# Designing a minibinder for a WXG100 family protein

A helical surface that mixes oily and charged side chains poses a chemical problem: a binder must shield the nonpolar parts from water without crowding them or burying an unpartnered charge. The surface here belongs to a WXG100 family type VII secretion target from Blautia, possibly one domain of a larger protein. The binder has 81 residues, with an N-terminal loop and two helices.

Target sequence: MAENEVEVNLNALCEDIEKLQAAVQQMDDKVKNVFDAVGELGRMWEGPEKEGFLRQIESDYQSCQEMCEILRDLIGGLTYAEGEYRKCEQRIDDLVEAVRI

Starting binder: MPPPPFRKDDPDSNEEAMRYFKDVLRDLLREMEEARDILRRLRESARRIRPDADGDEDGEREFEELARRFRRKFARLLSLL

The two are predicted to dock like this:
Amino acid sequence: MAENEVEVNLNALCEDIEKLQAAVQQMDDKVKNVFDAVGELGRMWEGPEKEGFLRQIESDYQSCQEMCEILRDLIGGLTYAEGEYRKCEQRIDDLVEAVRI
Amino acid sequence: MPPPPFRKDDPDSNEEAMRYFKDVLRDLLREMEEARDILRRLRESARRIRPDADGDEDGEREFEELARRFRRKFARLLSLL
Repeated sequence: MAENEVEVNLNALCEDIEKLQAAVQQMDDKVKNVFDAVGELGRMWEGPEKEGFLRQIESDYQSCQEMCEILRDLIGGLTYAEGEYRKCEQRIDDLVEAVRI
Repeated sequence: MPPPPFRKDDPDSNEEAMRYFKDVLRDLLREMEEARDILRRLRESARRIRPDADGDEDGEREFEELARRFRRKFARLLSLL
């Protein structure tokens, strides 16, 4: 039945949402580690390319944070869609119970 | 895991720290590709459940553009280090 196929797809959707949440957290952690390491390098590293390297990394830090924010927004939309489909399933179950009576 | 300390009077420590930078950058690039693959699967699954689902086009396009830009920038940075 189509409703059973939808229920199976919802479980797969939920698993992939969780995987995406974990990937975003890993990206956050690695972005923070890069920025912390750049801070330490900036205090101790000397060389002719230092300023250009540090400027590029600092500029890219904000863009990496934006990328993580885009993913969080997408996760929010997918999580909302999952919740709406589960509510629809509950309304169908309630209707079936009401008809049986 | 914390990054190794940087010491300008210790060349071996600085080489180790630079290797750590390269590894973190490679890991970040790998995570971006994994997220892209997950998003593609999620979009396909959502389309089967709700064919008129939107919001996925704009956010996915913006993510793809940023991921492509960062892959090029970080690959060039890795070649310099």

Every structure here, and every verdict on whether binding rises, falls or holds, is computed rather than measured. Each step makes changes to the current lead, the best design so far, and is compared with it.

## The loop and the helix ends

Q: Does binding get worse or better with Met18Phe, Gly59Ile and Phe63Glu?

A: Worse, by prediction. Neither the starting binder nor this variant settles into a reliable position on the target, so no contacts can explain the difference. The starting design remains the current lead.

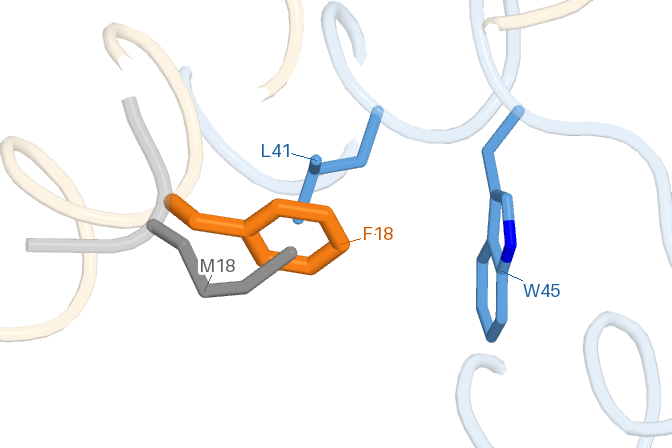
Met18Phe near target Leu41 and Trp45, with the old side chain gray, the new one orange and target residues blue. Dashes in these pictures mark polar contacts in a single prediction; a bond that most other predictions lack is treated as absent in the text.

Q: Would I regret ordering Pro5His with Gly59Ile, binding-wise?

A: No, predicted binding improves, and both changes are kept. The binder now has a defined placement. Ile59, in its second helix, rests on target Ile70 and Leu74, while His5, in its loop, grazes target Met44, Trp45 and Glu46. Isoleucine offers a nonpolar surface that glycine lacks, but it also appears in step 1, so its partner changes seem to matter.

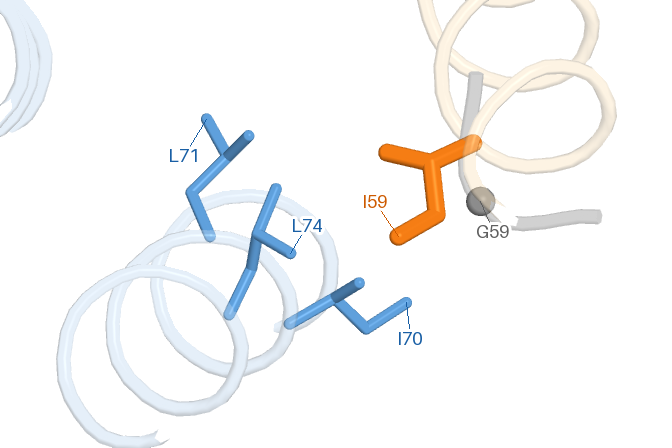
Gly59Ile near target Ile70, Leu71 and Leu74, with the old binder overlaid on the new pose.

Q: Do Ser45Glu, Ile49Leu and Arg69Gly leave binding better or worse than the current lead's?

A: Better in the model, and all three carry forward. Late in the binder's first helix, Ser45 only brushes target Leu13, whereas Glu45 lies along Ala12, Leu13 and Asp16, despite sharing Asp16's charge. Leu49 keeps isoleucine's contact with target Tyr85 and adds Asn9 and Leu10. In the second helix, Gly69 gives up arginine's salt bridge to target Asp60, and Phe74 leaves target Ile57. The broader packing plausibly outweighs these losses.

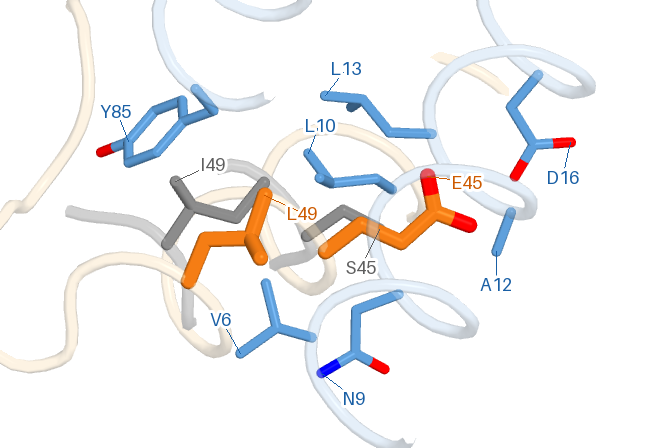
Ile49Leu and Ser45Glu with target Val6, Asn9, Leu10, Ala12, Leu13, Asp16 and Tyr85.

## The nonpolar middle

Q: Can you tell me whether Phe63Val with Phe70Tyr weakens or strengthens binding?

A: Most likely neither, the prediction says, so the current lead stays. In the binder's second helix, Phe63 touches target Met67 and Leu71, and Phe70 touches target Cys64. Neither replacement holds a steady contact, and binder Phe21 also leaves target Leu41. The contacts do not explain why this costs so little.

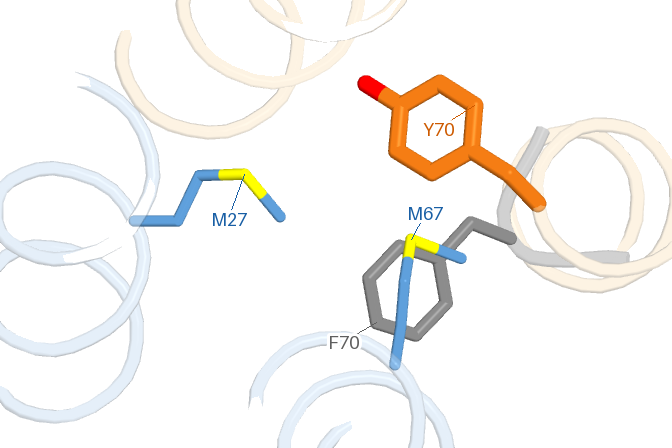
Phe70Tyr near target Met27 and Met67, with the old binder overlaid on the new pose.

Q: Is Ala35Ile something I'd regret ordering?

A: No, it improves computed binding and joins the current lead. Midway along the binder's first helix, alanine hardly reaches target Leu20, Ala23 and Met27. Isoleucine sits firmly against the last two, probably filling a nonpolar gap. Nearby, binder Glu31 gains packing on target Met27 and a salt bridge to Lys30. As the only change, Ala35Ile earns the credit.

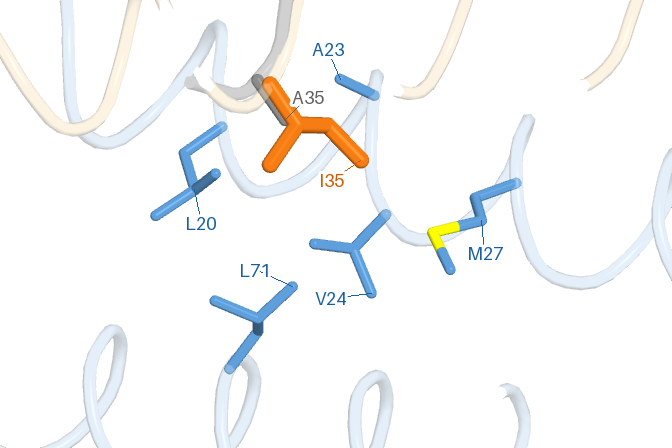
Ala35Ile among target Leu20, Ala23, Val24, Met27 and Leu71.

Q: Tell me whether Leu42Phe with Phe63Gly leaves binding better or worse.

A: Far worse, as modelled, and both are dropped. Leu42, in the binder's first helix, lies against target Asp16, Leu20 and Leu78, and Phe63 against target Met27, Met67 and Leu71. The variant has no dependable placement at all. A ring may crowd the leucine's space, while glycine removes a side chain and tends to loosen a helix. Either could be responsible.

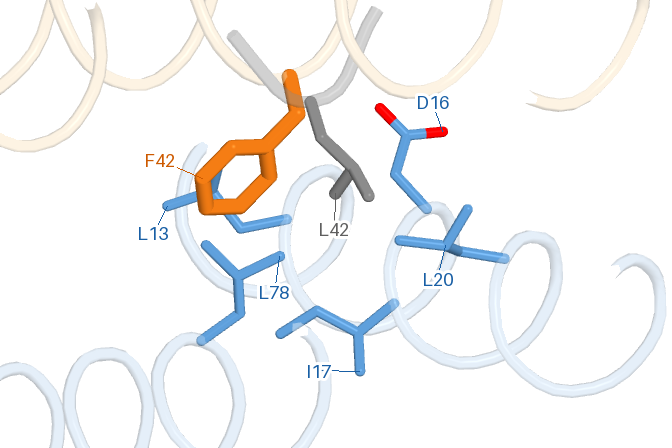
Leu42Phe with target Leu13, Asp16, Ile17, Leu20 and Leu78.

## The loop and the charged side chains

Q: Does binding get worse or better with Asp10Glu?

A: Most likely neither: predicted binding holds, and the change is not kept. Neither acid makes a lasting target contact from this position in the binder's loop, so the extra length probably matters little. Binder His5 gains a hydrogen bond to the backbone of target Glu46, without evident benefit.

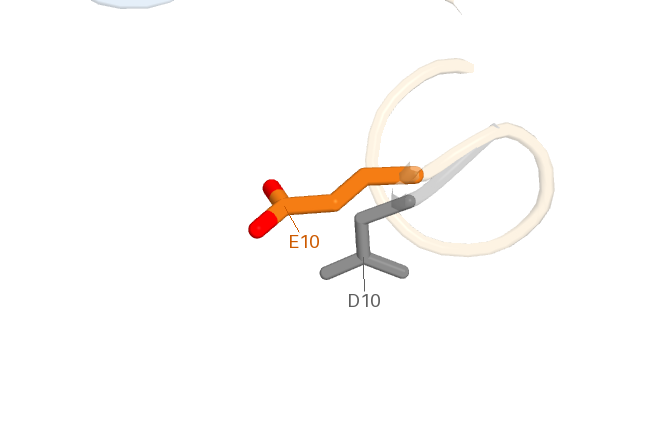
Asp10Glu, with no target residue near enough to draw.

Q: Would I regret ordering Pro2Tyr, Phe6Lys and Arg48Gln together?

A: Not really; computed binding is about unchanged, and the current lead stays. In the binder's loop, Tyr2 skims target Glu49 as proline does, and also Phe53. Lys6 trades phenylalanine's packing on target Met44 for faint contact with Trp45 and Glu46. In the first helix, Gln48 only brushes target Asn9, where arginine packs. These edge contacts appear to contribute little at this stage.

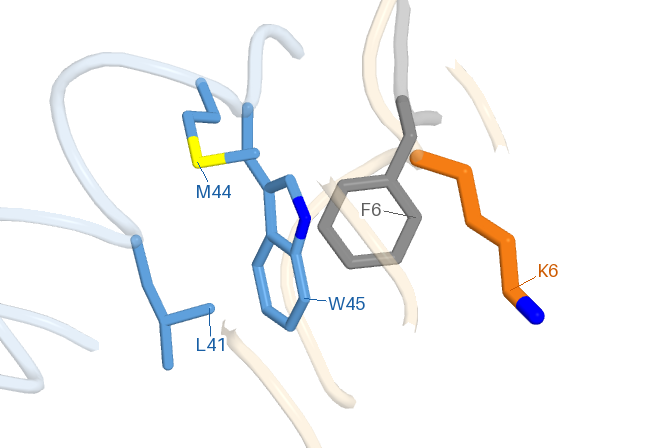
Phe6Lys near target Leu41, Met44 and Trp45.

Q: Do Asp27Ser and Glu45Asp leave binding better or worse than the current lead's?

A: Neither; modelled binding looks about equal, and they are set aside. In the binder's first helix, Ser27 keeps aspartate's contact with target Lys30 and adds a hydrogen bond. The shorter Asp45 still packs on target Leu13 but no longer on Ala12 or Asp16, whose like charge stays close. Binder Met18 gains target Leu41, and binder Leu42 gains target Ile17, so gains and losses may cancel.

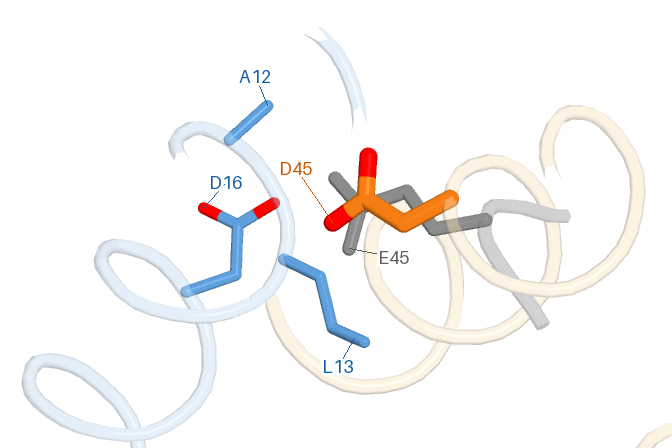
Glu45Asp beside target Ala12, Leu13 and Asp16.

## The second helix and the loop

Q: Can you tell me, please, whether binding gets worse or better with Glu62Asn and Lys73Gln?

A: Far better, by prediction, and both enter the current lead. In the binder's second helix, Glu62 only grazes target Met67, whereas Asn62 rests on Ile70 and Leu74. Lys73 packs on target Gln56 and Asp60, forming a salt bridge with the latter. Gln73 hydrogen-bonds to Asp60 instead and lies on Cys64 and Met67. Neutral amides are cheaper to shield from water than charges, which may help beside these nonpolar residues, though neither change is tested alone.

Elsewhere, binder Met1, Arg7 and Met18 gain packing on target Phe53, Glu46 and Leu41, respectively. Binder Arg41, Ile59 and Phe63 lose theirs on target Asp16, Ile70 and Met27.

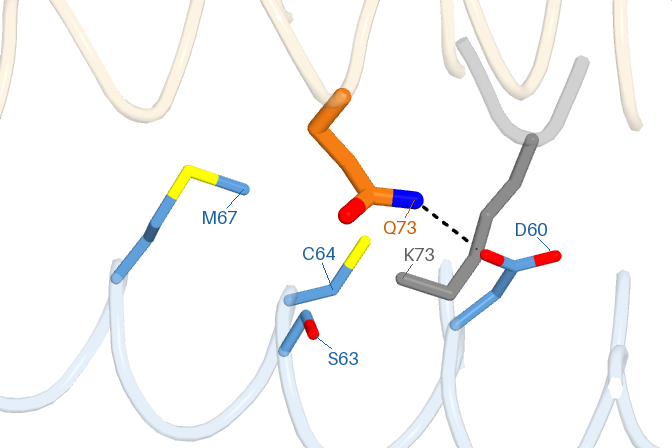
Lys73Gln with target Asp60, Ser63, Cys64 and Met67, the old binder overlaid on the new pose.

Q: Is the combination of His5Phe, Phe70Ile and Arg76Glu something I'd regret ordering?

A: Probably; predicted binding gets much worse, so it is dropped. Binder His5 packs on target Glu46 and shares a backbone hydrogen bond with it, while Phe5 holds no contact. Binder Phe70 now covers target Met27, Met67 and Leu71, but Ile70 only skims Asp60 and Cys64. Binder Glu76 loses arginine's packing on target Gln56 and salt bridge to Asp60, which may now repel it. The binder shifts and sheds other loop contacts, leaving no single culprit.

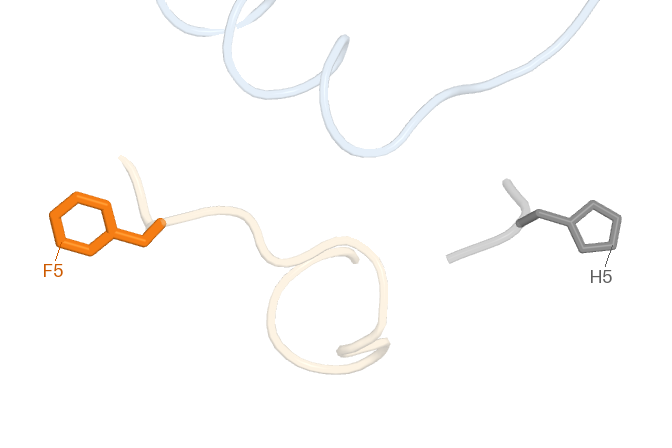
His5Phe, with the old binder overlaid on the new pose and no target residue near enough to draw.

## The first helix and its neighbors

Q: Tell me whether Phe21Leu with Arg41Phe leaves binding better or worse.

A: Much worse in the model, and the current lead stands. In the binder's first helix, Leu21 keeps phenylalanine's contacts with target Ala37 and Val38 but swaps Leu41 for Phe53. Binder Arg41 forms a salt bridge with target Asp16, which the uncharged Phe41 barely reaches. The binder moves, and its Met1, Pro4 and His5 lose contacts. The missing ring or the missing charge could be the cause.

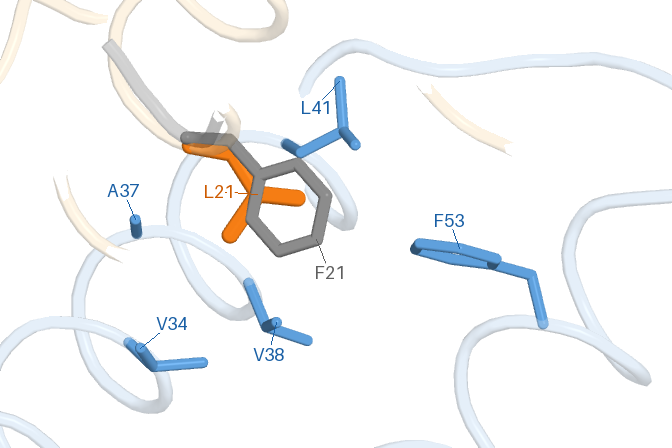
Phe21Leu near target Val34, Ala37, Val38, Leu41 and Phe53.

Q: Does binding get worse or better with Glu31Phe, Leu49Arg and Leu66Met?

A: Far worse, the prediction says, and none is kept. Binder Phe31 retains glutamate's packing on target Gln26 and Lys30, but trades Met27 for Ala23 and forfeits the Lys30 salt bridge. Binder Arg49 keeps only packing on target Tyr85, losing leucine's backbone hydrogen bond to it and contacts with Asn9, Leu10 and Leu13. In the second helix, Met66 keeps target Met67 but exchanges Ile70 and Leu71 for Cys64. Thinner nonpolar packing is a plausible cause.

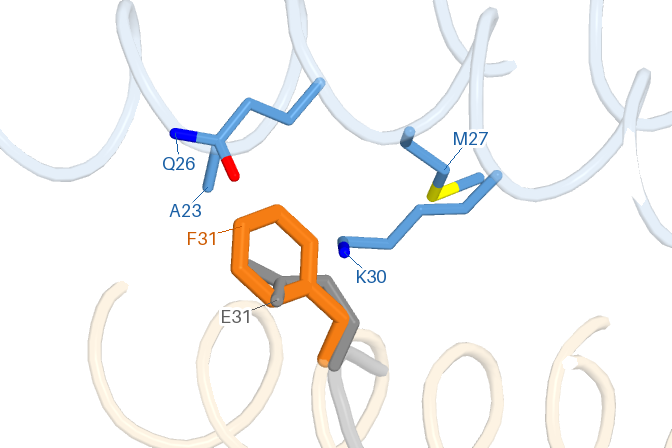
Glu31Phe with target Ala23, Gln26, Met27 and Lys30.

Q: Would I regret ordering Asp27Thr with Gly69Ala?

A: Not really; computed binding stays about level, and the current lead remains. Binder Thr27 still touches target Lys30, but lacks the salt bridge that aspartate makes in this lead, and binder Glu31 loses its bridge too. Binder Ala69 packs on target Met67, which glycine only grazes, and the first helix gains contacts with target Val34, Leu41 and Trp45. The Lys30 bridges seem dispensable, or the new packing compensates.

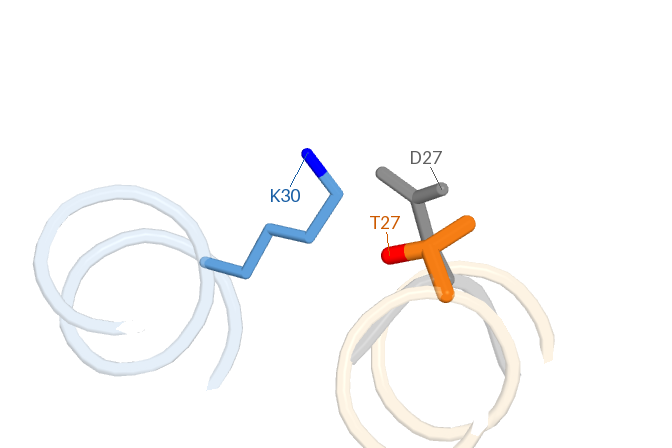
Asp27Thr beside target Lys30.

Q: Do Met1Trp and Leu42Trp leave binding better or worse than the current lead's?

A: Far worse, as modelled, so both are discarded. At the binder's N-terminus, Trp1 loses methionine's contact with target Phe53. Binder Trp42 keeps leucine's contacts with target Asp16, Ile17, Leu20 and Leu78, adding Leu74 and a hydrogen bond to Asp16. Yet the binder shifts, and its Pro4, His5 and Arg7 lose contacts. The bulky ring may gain locally while displacing the rest, though Trp1 could also disturb the loop.

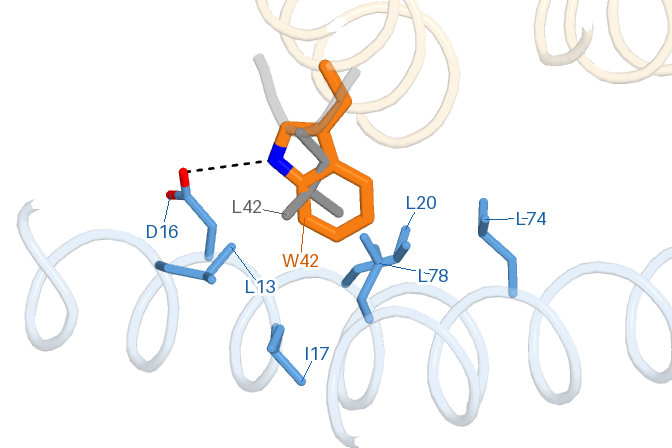
Leu42Trp among target Leu13, Asp16, Ile17, Leu20, Leu74 and Leu78.

Q: Can you tell me whether Met1Phe, Leu42Tyr and Leu66Asp weaken or strengthen binding?

A: They greatly weaken predicted binding and are not kept. With no reliable placement, the contacts of binder Met1, Leu42 and Leu66 have no clear replacements. Tyr42 may crowd the space near target Leu20 and Leu78, and Asp66 puts a charge where leucine meets target Met67, Ile70 and Leu71. Their effects cannot be separated from Phe1's.

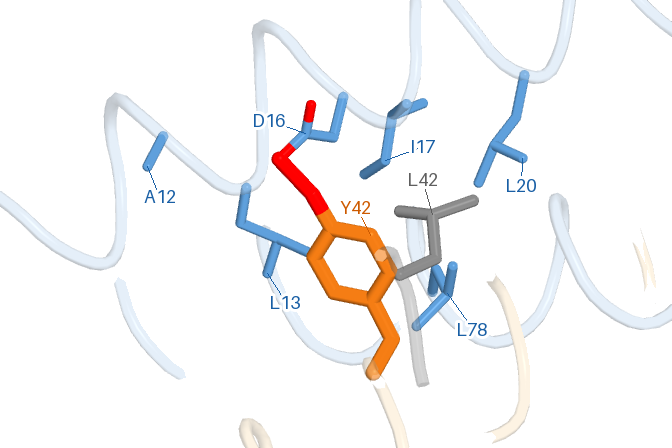
Leu42Tyr with target Ala12, Leu13, Asp16, Ile17, Leu20 and Leu78.

## What this target wants

The best design comes from step 10 and carries Pro5His, Ala35Ile, Ser45Glu, Ile49Leu, Gly59Ile, Glu62Asn, Arg69Gly and Lys73Gln. Its interface is confidently modelled, and its predicted binding is far better than the start's.

Final binder: MPPPHFRKDDPDSNEEAMRYFKDVLRDLLREMEEIRDILRRLREEARRLRPDADGDEDIERNFEELARGFRRQFARLLSLL

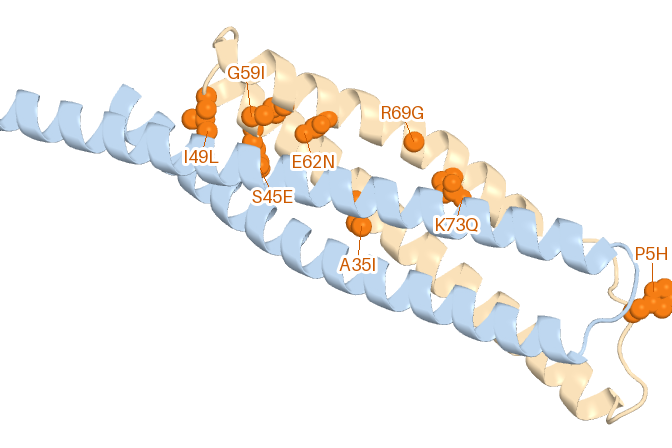
The whole final complex, with the target pale blue, the binder pale orange and side chains that differ from the start as orange spheres.

The predictions favor aliphatic side chains along the binder's first helix: Ile35 on target Ala23 and Met27, Leu42 on Leu20 and Leu78, and Leu49 on Leu10, Leu13 and Tyr85. Only Ile35's benefit is isolated. Binder Phe21 extends this nonpolar strip to target Val38 and Leu41, while Ile59, Leu66 and Phe70 cover the target's stretch from Met67 to Leu78.

At the margins, they favor neutral amides at binder positions 62 and 73, arginines at 41 and 76 facing target Asp16 and Asp60, and a loop that meets target Glu46 through His5. Binder positions 10 and 27 tolerate the small polar or acidic replacements tried.

They disfavor aromatic rings at binder position 42, charges replacing Leu49 or Leu66, and combinations that pull the loop away. Each warning rests on changes made together, so the blame on any one residue remains an inference.